The target is the ferric uptake regulation protein from Alphaproteobacteria.

Target sequence: MTAQHNHQHCIEDALRKADDLCTARGVRFTSLRRRILEMVWQGHKAVKAYDLLDQLAEEGGSAKPPTVYRALEFLIAEGFVHKIESLNAYVGCPHPGRPHVSQFLICERCAGIEETNSTILDDAIEQAAAKVGFQVLGRTIELRGICSDCHAGVSA

Starting minibinder sequence: MSEEEKERIKKALAAFFAKYEDNENYNELFFAAGKKFGPDIMDEVLERLMKVDPDEEFDEDAREGLRLLNQ

All structures and binding changes described here are computed predictions, not measurements.

Round 1 makes the binder mutation N27Q, which is predicted to bind more weakly than the starting design. Asn27, in helix 2, hydrogen-bonds to the backbone of target Ala63 and rests against target Lys64. Glutamine carries the same amide one methylene farther out, probably too far for that bond, and the variant has no reliable docked structure. The starting design remains the parent, the best design so far.

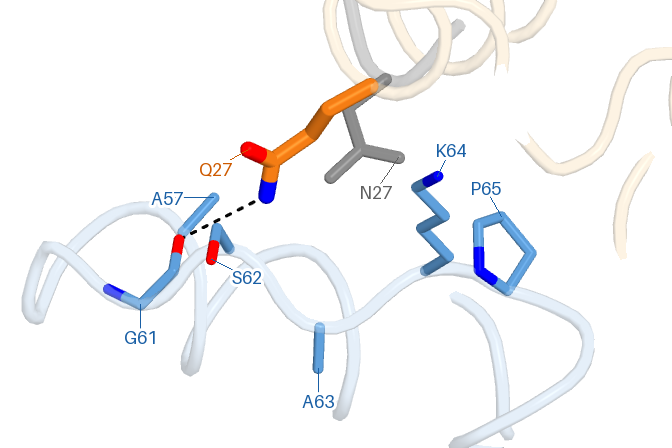
N27Q near target Ala63 and Lys64, with the old side chain in gray, the new one in orange and target residues in blue. In every panel, a dashed line is a polar contact in that particular model; a bond that most other predictions lack is treated as absent in the text.

Round 2 tries E44H in helix 3 and is predicted to be harmless. Glutamate and histidine both only graze target Asn88, so the charge at this peripheral site seems to matter little. With nothing gained, the parent stays.

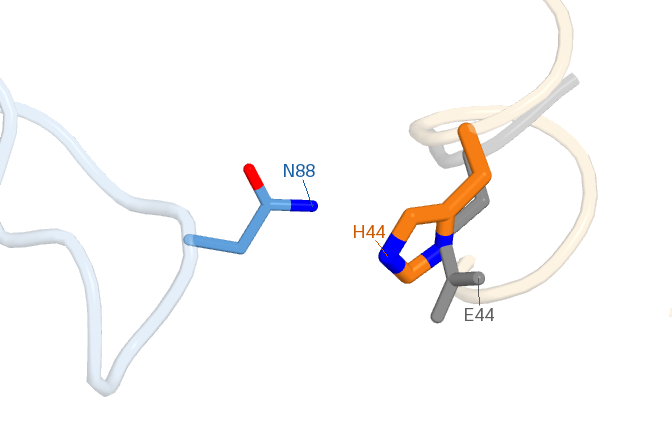
E44H beside target Asn88.

In round 3, M50K ranks far lower and is dropped. The binder's Met50, in helix 3, lies against target Pro66, Tyr69 and Arg70. The variant cannot be placed with confidence, but lysine would plausibly bring a charge onto nonpolar rings and close to a positive arginine.

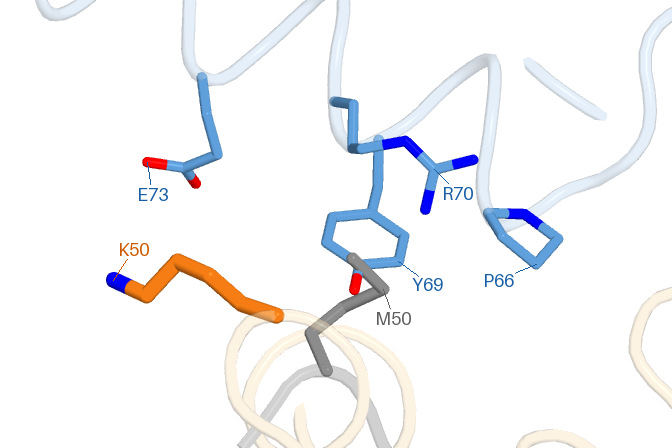
M50K among target Pro66, Tyr69, Arg70 and Glu73.

Round 4 pairs P39F with E44T, both in helix 3, and is computed to be unfavorable. In the parent, Pro39 sits against target Tyr50, while Glu44 skims target Asn88. No dependable complex emerges. A phenyl ring may crowd the tyrosine, or the branched threonine may weaken the helix, and neither mutation is kept.

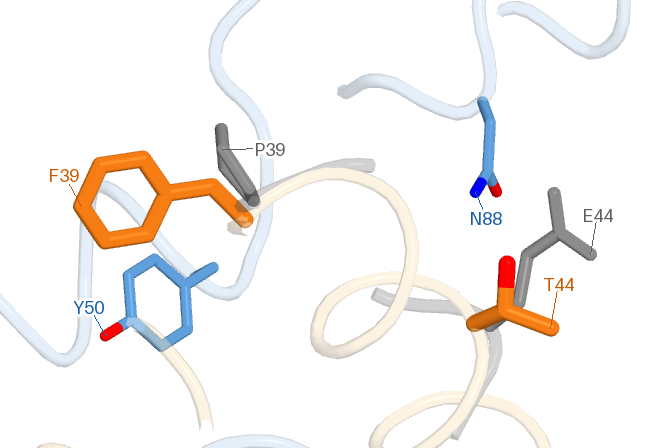
P39F and E44T with target Tyr50 and Asn88.

Round 5 combines N23G and D43S, and the variant is predicted to bind much more weakly. The binder's loop residue Asn23 hardly reaches target Lys64, whereas Asp43, in helix 3, contacts target Lys48 and Tyr50 and hydrogen-bonds to the latter's backbone. The new geometry is uncertain. Serine may be too short to replace the carboxylate, and glycine may loosen the loop. The parent stands.

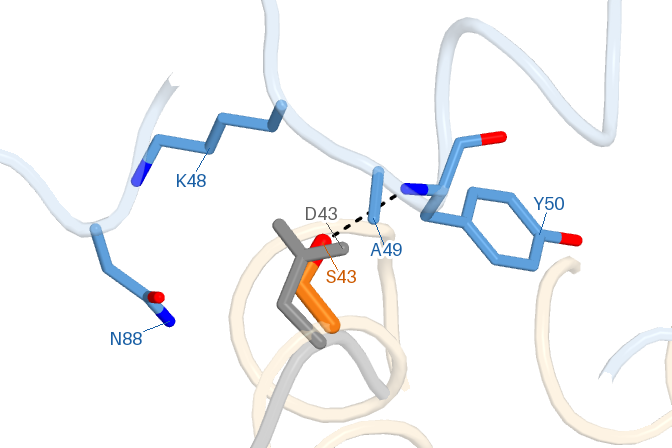
D43S near target Lys48, Ala49 and Tyr50.

Round 6 introduces P39K and V45A in helix 3, and the design is predicted to bind more tightly. Lys39 preserves the proline's contact with target Tyr50 and adds a salt bridge to target Asp51. Lysine suits such a site, offering a hydrocarbon stem to the ring and a positive tip to the acid. Neither valine nor alanine at binder position 45 steadily touches the target, although alanine may help by favoring the helix. Both mutations enter the new parent.

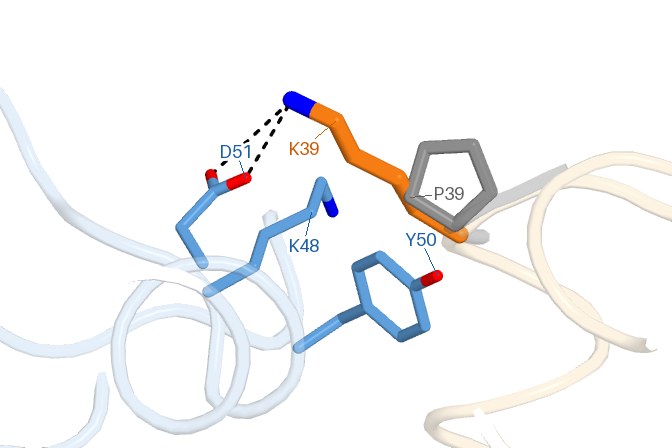
P39K with target Lys48, Tyr50 and Asp51.

N27I, in round 7, is predicted to be harmful and is set aside. Isoleucine leans on target Lys64 but cannot make the asparagine's hydrogen bond to the backbone of target Ala63. Taken with the glutamine result, this suggests that the site needs both a polar group and the reach of asparagine.

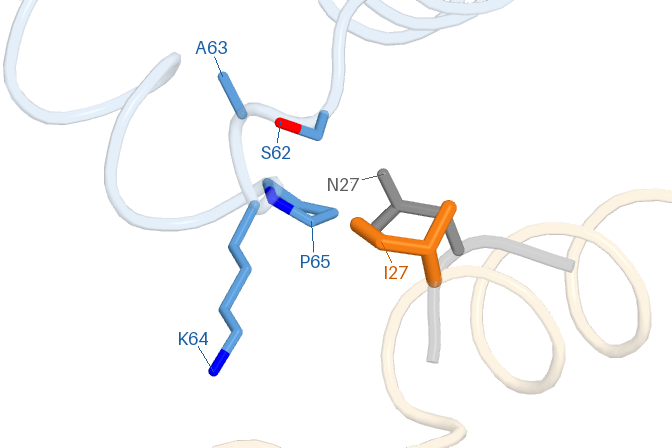
N27I beside target Ser62, Ala63, Lys64 and Pro65.

Round 8 makes Y26F and M50F, which together rank far below the parent. The binder's Tyr26, in helix 2, covers target Lys64 and Pro65, and its Met50 meets target Pro66, Tyr69 and Arg70. The variant yields no trustworthy arrangement. A rigid ring may fit poorly where methionine can bend, though loss of the tyrosine hydroxyl could also contribute. Both are discarded.

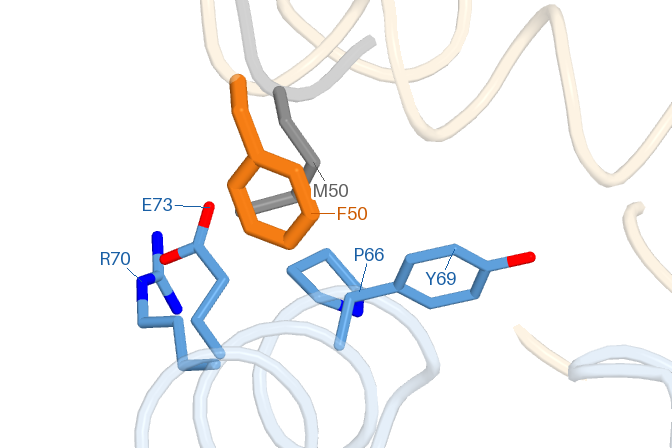
M50F among target Pro66, Tyr69, Arg70 and Glu73.

In round 9, D43H is computed to be strongly unfavorable, leaving the parent unchanged. The binder's Asp43 nestles against target Tyr50 and accepts a hydrogen bond from its backbone. The histidine variant has no well-defined binding mode. Because this mutation comes alone, it points to position 43 itself, where a bulkier, mostly neutral ring is probably a poor substitute for a compact carboxylate.

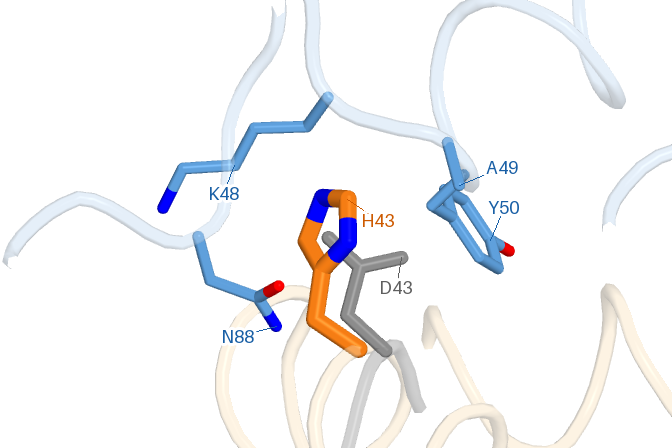
D43H near target Lys48, Ala49, Tyr50 and Asn88.

Round 10 tests L46M in helix 3, and it is predicted to be helpful. Leu46 touches target Pro65 and Tyr69, while Met46 touches Pro66 and Tyr69. Its neighbors on the binder adjust: Lys39 gains contact with target Lys48, Asp43 gains a hydrogen bond to target Tyr69, and Glu47 stops resting on that ring. The flexible, unbranched side chain may let the helix settle more comfortably. Met46 is carried forward.

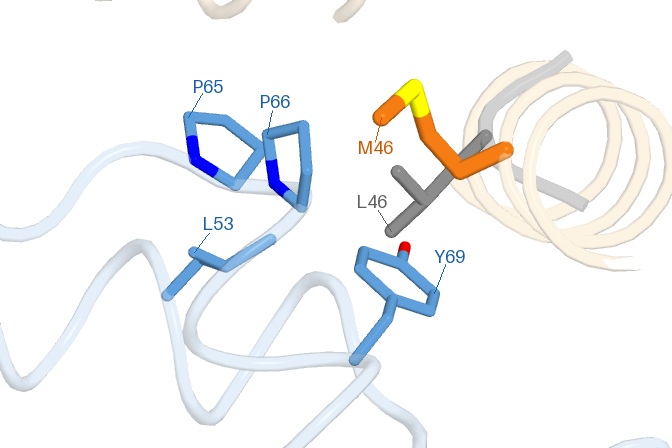
L46M with target Leu53, Pro65, Pro66 and Tyr69.

With Y26D in round 11, the design is predicted to bind more weakly. The binder's Tyr26 spreads across target Lys64, Pro65 and Pro66, but aspartate only brushes the first two. The binder's loop residue Glu21 also trades its backbone hydrogen bond to target Lys64 for contact with Pro66 and a salt bridge to Arg70. That new pairing apparently cannot repay the lost aromatic surface, and Tyr26 stays.

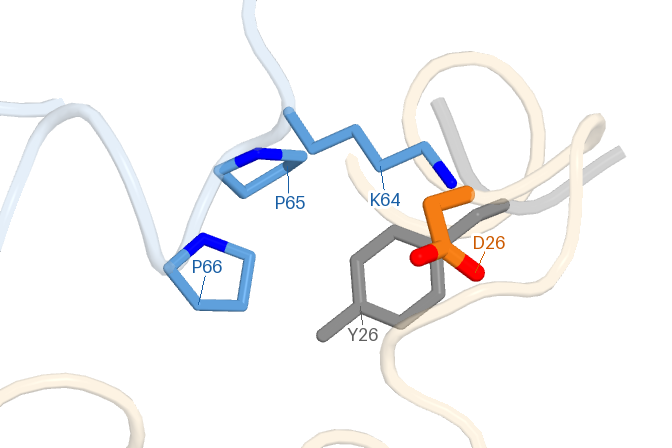
Y26D beside target Lys64, Pro65 and Pro66.

Round 12 joins E21Y to M46Q and is predicted to be very harmful. In the parent, Glu21 makes a backbone hydrogen bond to target Lys64, and Met46 lies on target Pro66 and Tyr69. The variant's placement is unresolved. Burying a polar amide against those rings is a likely cost, but a tyrosine in the loop may add to it. Neither is retained.

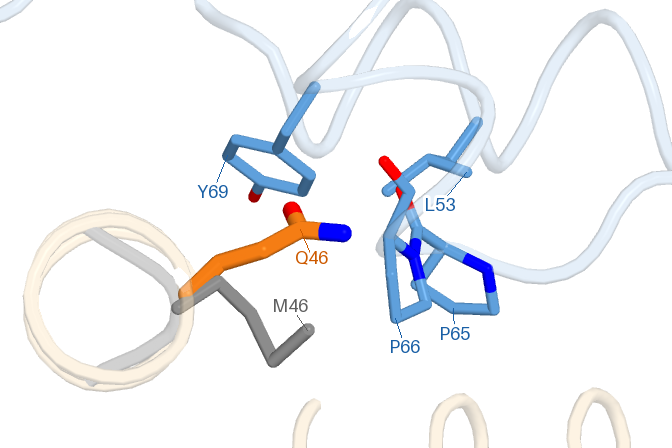
M46Q overlaid on the parent's pose, with target Leu53, Pro65, Pro66 and Tyr69.

Round 13 brings K39S and E47Q, and the pair ranks about level with the parent. Ser39 still touches target Tyr50 but gives up target Lys48 and the salt bridge to Asp51. Farther along helix 3, Gln47 replaces a salt bridge to target Lys83 with packing against Tyr69 and a hydrogen bond to Tyr90. The binder's Asp43 leaves target Ala49 and Tyr50 and bonds to Asn88. Gains seem to balance losses in this adaptable polar network, and the parent is kept.

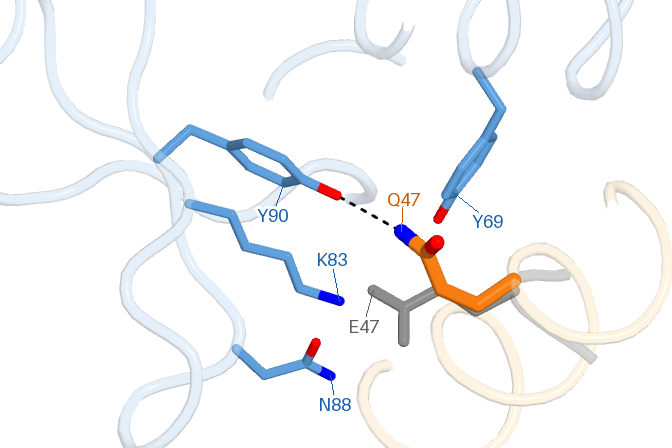
E47Q among target Tyr69, Lys83, Asn88 and Tyr90.

In round 14, N23I with M50W is predicted to bind far more weakly and is rejected. Ile23 loses the asparagine's faint contact with target Lys64. The parent's Met50 spans target Pro66, Tyr69, Arg70 and Glu73, whereas Trp50 engages only Glu73, through packing and a hydrogen bond. The indole appears too large for the methionine's place, although the loop mutation may share the blame.

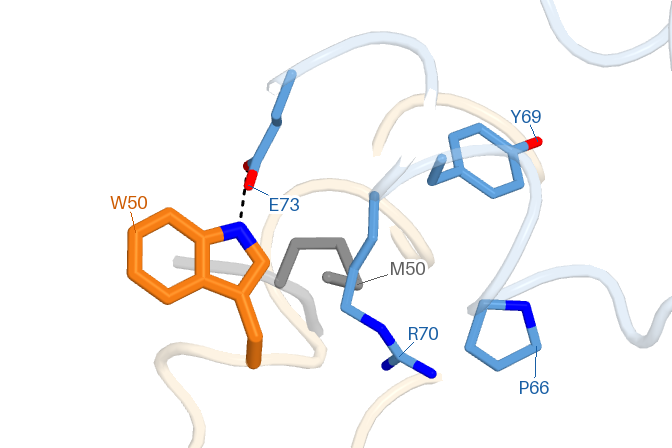
M50W with target Pro66, Tyr69, Arg70 and Glu73.

N23D and M42Y, in round 15, are computed to be highly unfavorable. The binder's Asn23 lies at the fringe of target Lys64, and its Met42, in helix 3, presses against target Tyr50. No convincing complex is predicted, so the cause is unclear. A stiff phenol could crowd the target's tyrosine, or the added charge could disturb the loop. The parent continues.

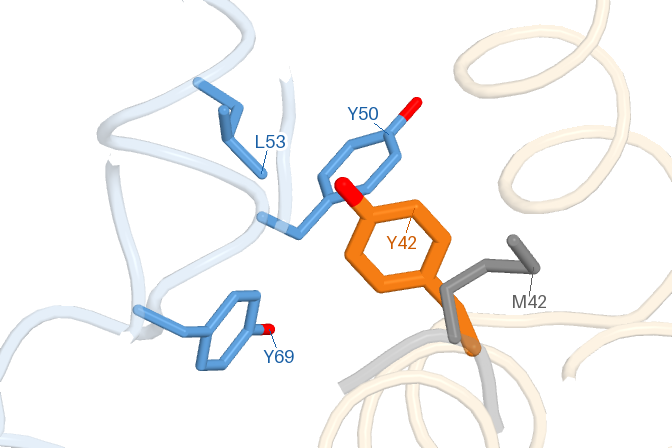
M42Y near target Tyr50, Leu53 and Tyr69.

Round 16 makes M42F and M50S, and the variant ranks much lower. The binder gives up the methionine beside target Tyr50 and the one spanning target Pro66, Tyr69, Arg70 and Glu73, and its new contacts cannot be assigned. Serine probably leaves that surface uncovered, while phenylalanine may be too bulky for position 42. Both methionines stay.

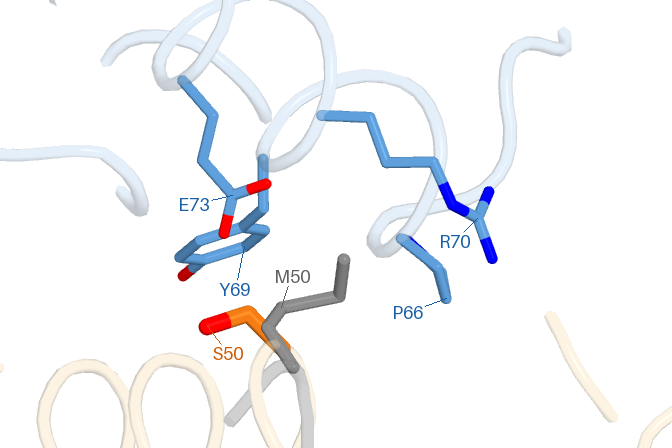
M50S overlaid on the parent's pose, with target Pro66, Tyr69, Arg70 and Glu73.

Round 17 combines E24P and K35R and is computed to be favorable. Binder position 24, in a loop, makes no lasting target contact before or after, and Arg35, in helix 2, only grazes target Tyr50, as the lysine does. The contacts do not explain the gain, though proline might stiffen the loop in a useful shape. The double mutant becomes the parent.

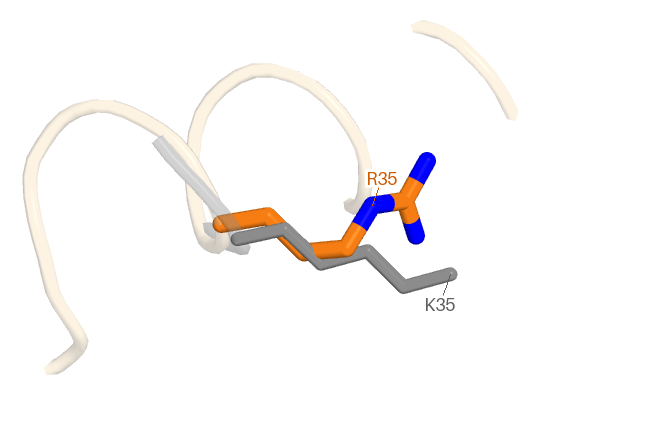
K35R on the binder, with no target residue near enough to be drawn.

In round 18, K51R with D53E is predicted to bind more tightly. The binder's Lys51, in helix 3, has no steady partner, but Arg51 forms a salt bridge with target Glu73, plausibly helped by its long reach and broad guanidinium group. Binder position 53, in a loop, lacks stable target contact as either acid, and the binder's Met50 loses its contact with target Pro66. The salt bridge is the likeliest benefit, although neither mutation is tested alone. Both are kept.

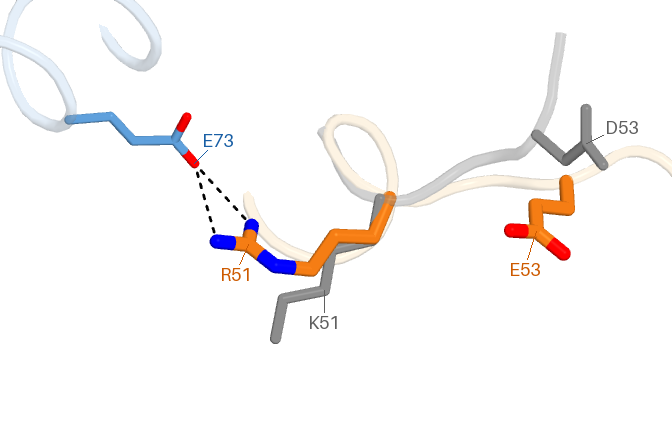
K51R and D53E with target Glu73.

The best design overall carries E24P, K35R, P39K, V45A, L46M, K51R and D53E, and is predicted to bind far more tightly than the starting design.

Final sequence: MSEEEKERIKKALAAFFAKYEDNPNYNELFFAAGRKFGKDIMDEAMERLMRVEPDEEFDEDAREGLRLLNQ

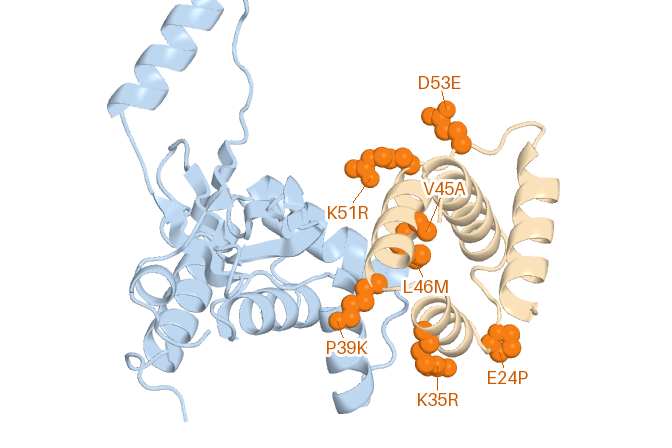
The final complex, with the target in pale blue, the binder in pale orange and side chains that differ from the start as orange spheres.

Against this target, the predictions favor a closely fitted nonpolar center. From binder helix 2, Tyr26 covers target Pro65 and Pro66, while Phe30 and Phe31, neither of them varied, lie on target Tyr50 and Leu53. From helix 3, flexible methionines at 42, 46 and 50 cover target Tyr50, the prolines, Tyr69 and Arg70. Methionine outranks leucine at 46, and every variant lacking Met50 ranks far lower, although only M50K isolates that position.

Around this center, the predictions favor short polar side chains that reach the target's backbone: Asn27 for target Ala63, and Asp43 for target Ala49 and Tyr50. At the rim, the best design matches charges, with binder Lys39, Asp40, Glu47 and Arg51 facing target Asp51, Lys48, Lys83 and Glu73, respectively, though serine at 39 and glutamine at 47 together do about as well. The predictions argue against lengthening Asn27 or making it nonpolar, shrinking Tyr26 to an acid, replacing Asp43 and putting a charge at 50. With less certainty, since the evidence comes from paired mutations, they also disfavor aromatic rings at 39, 42 or 50 and polar side chains at 46 or 50.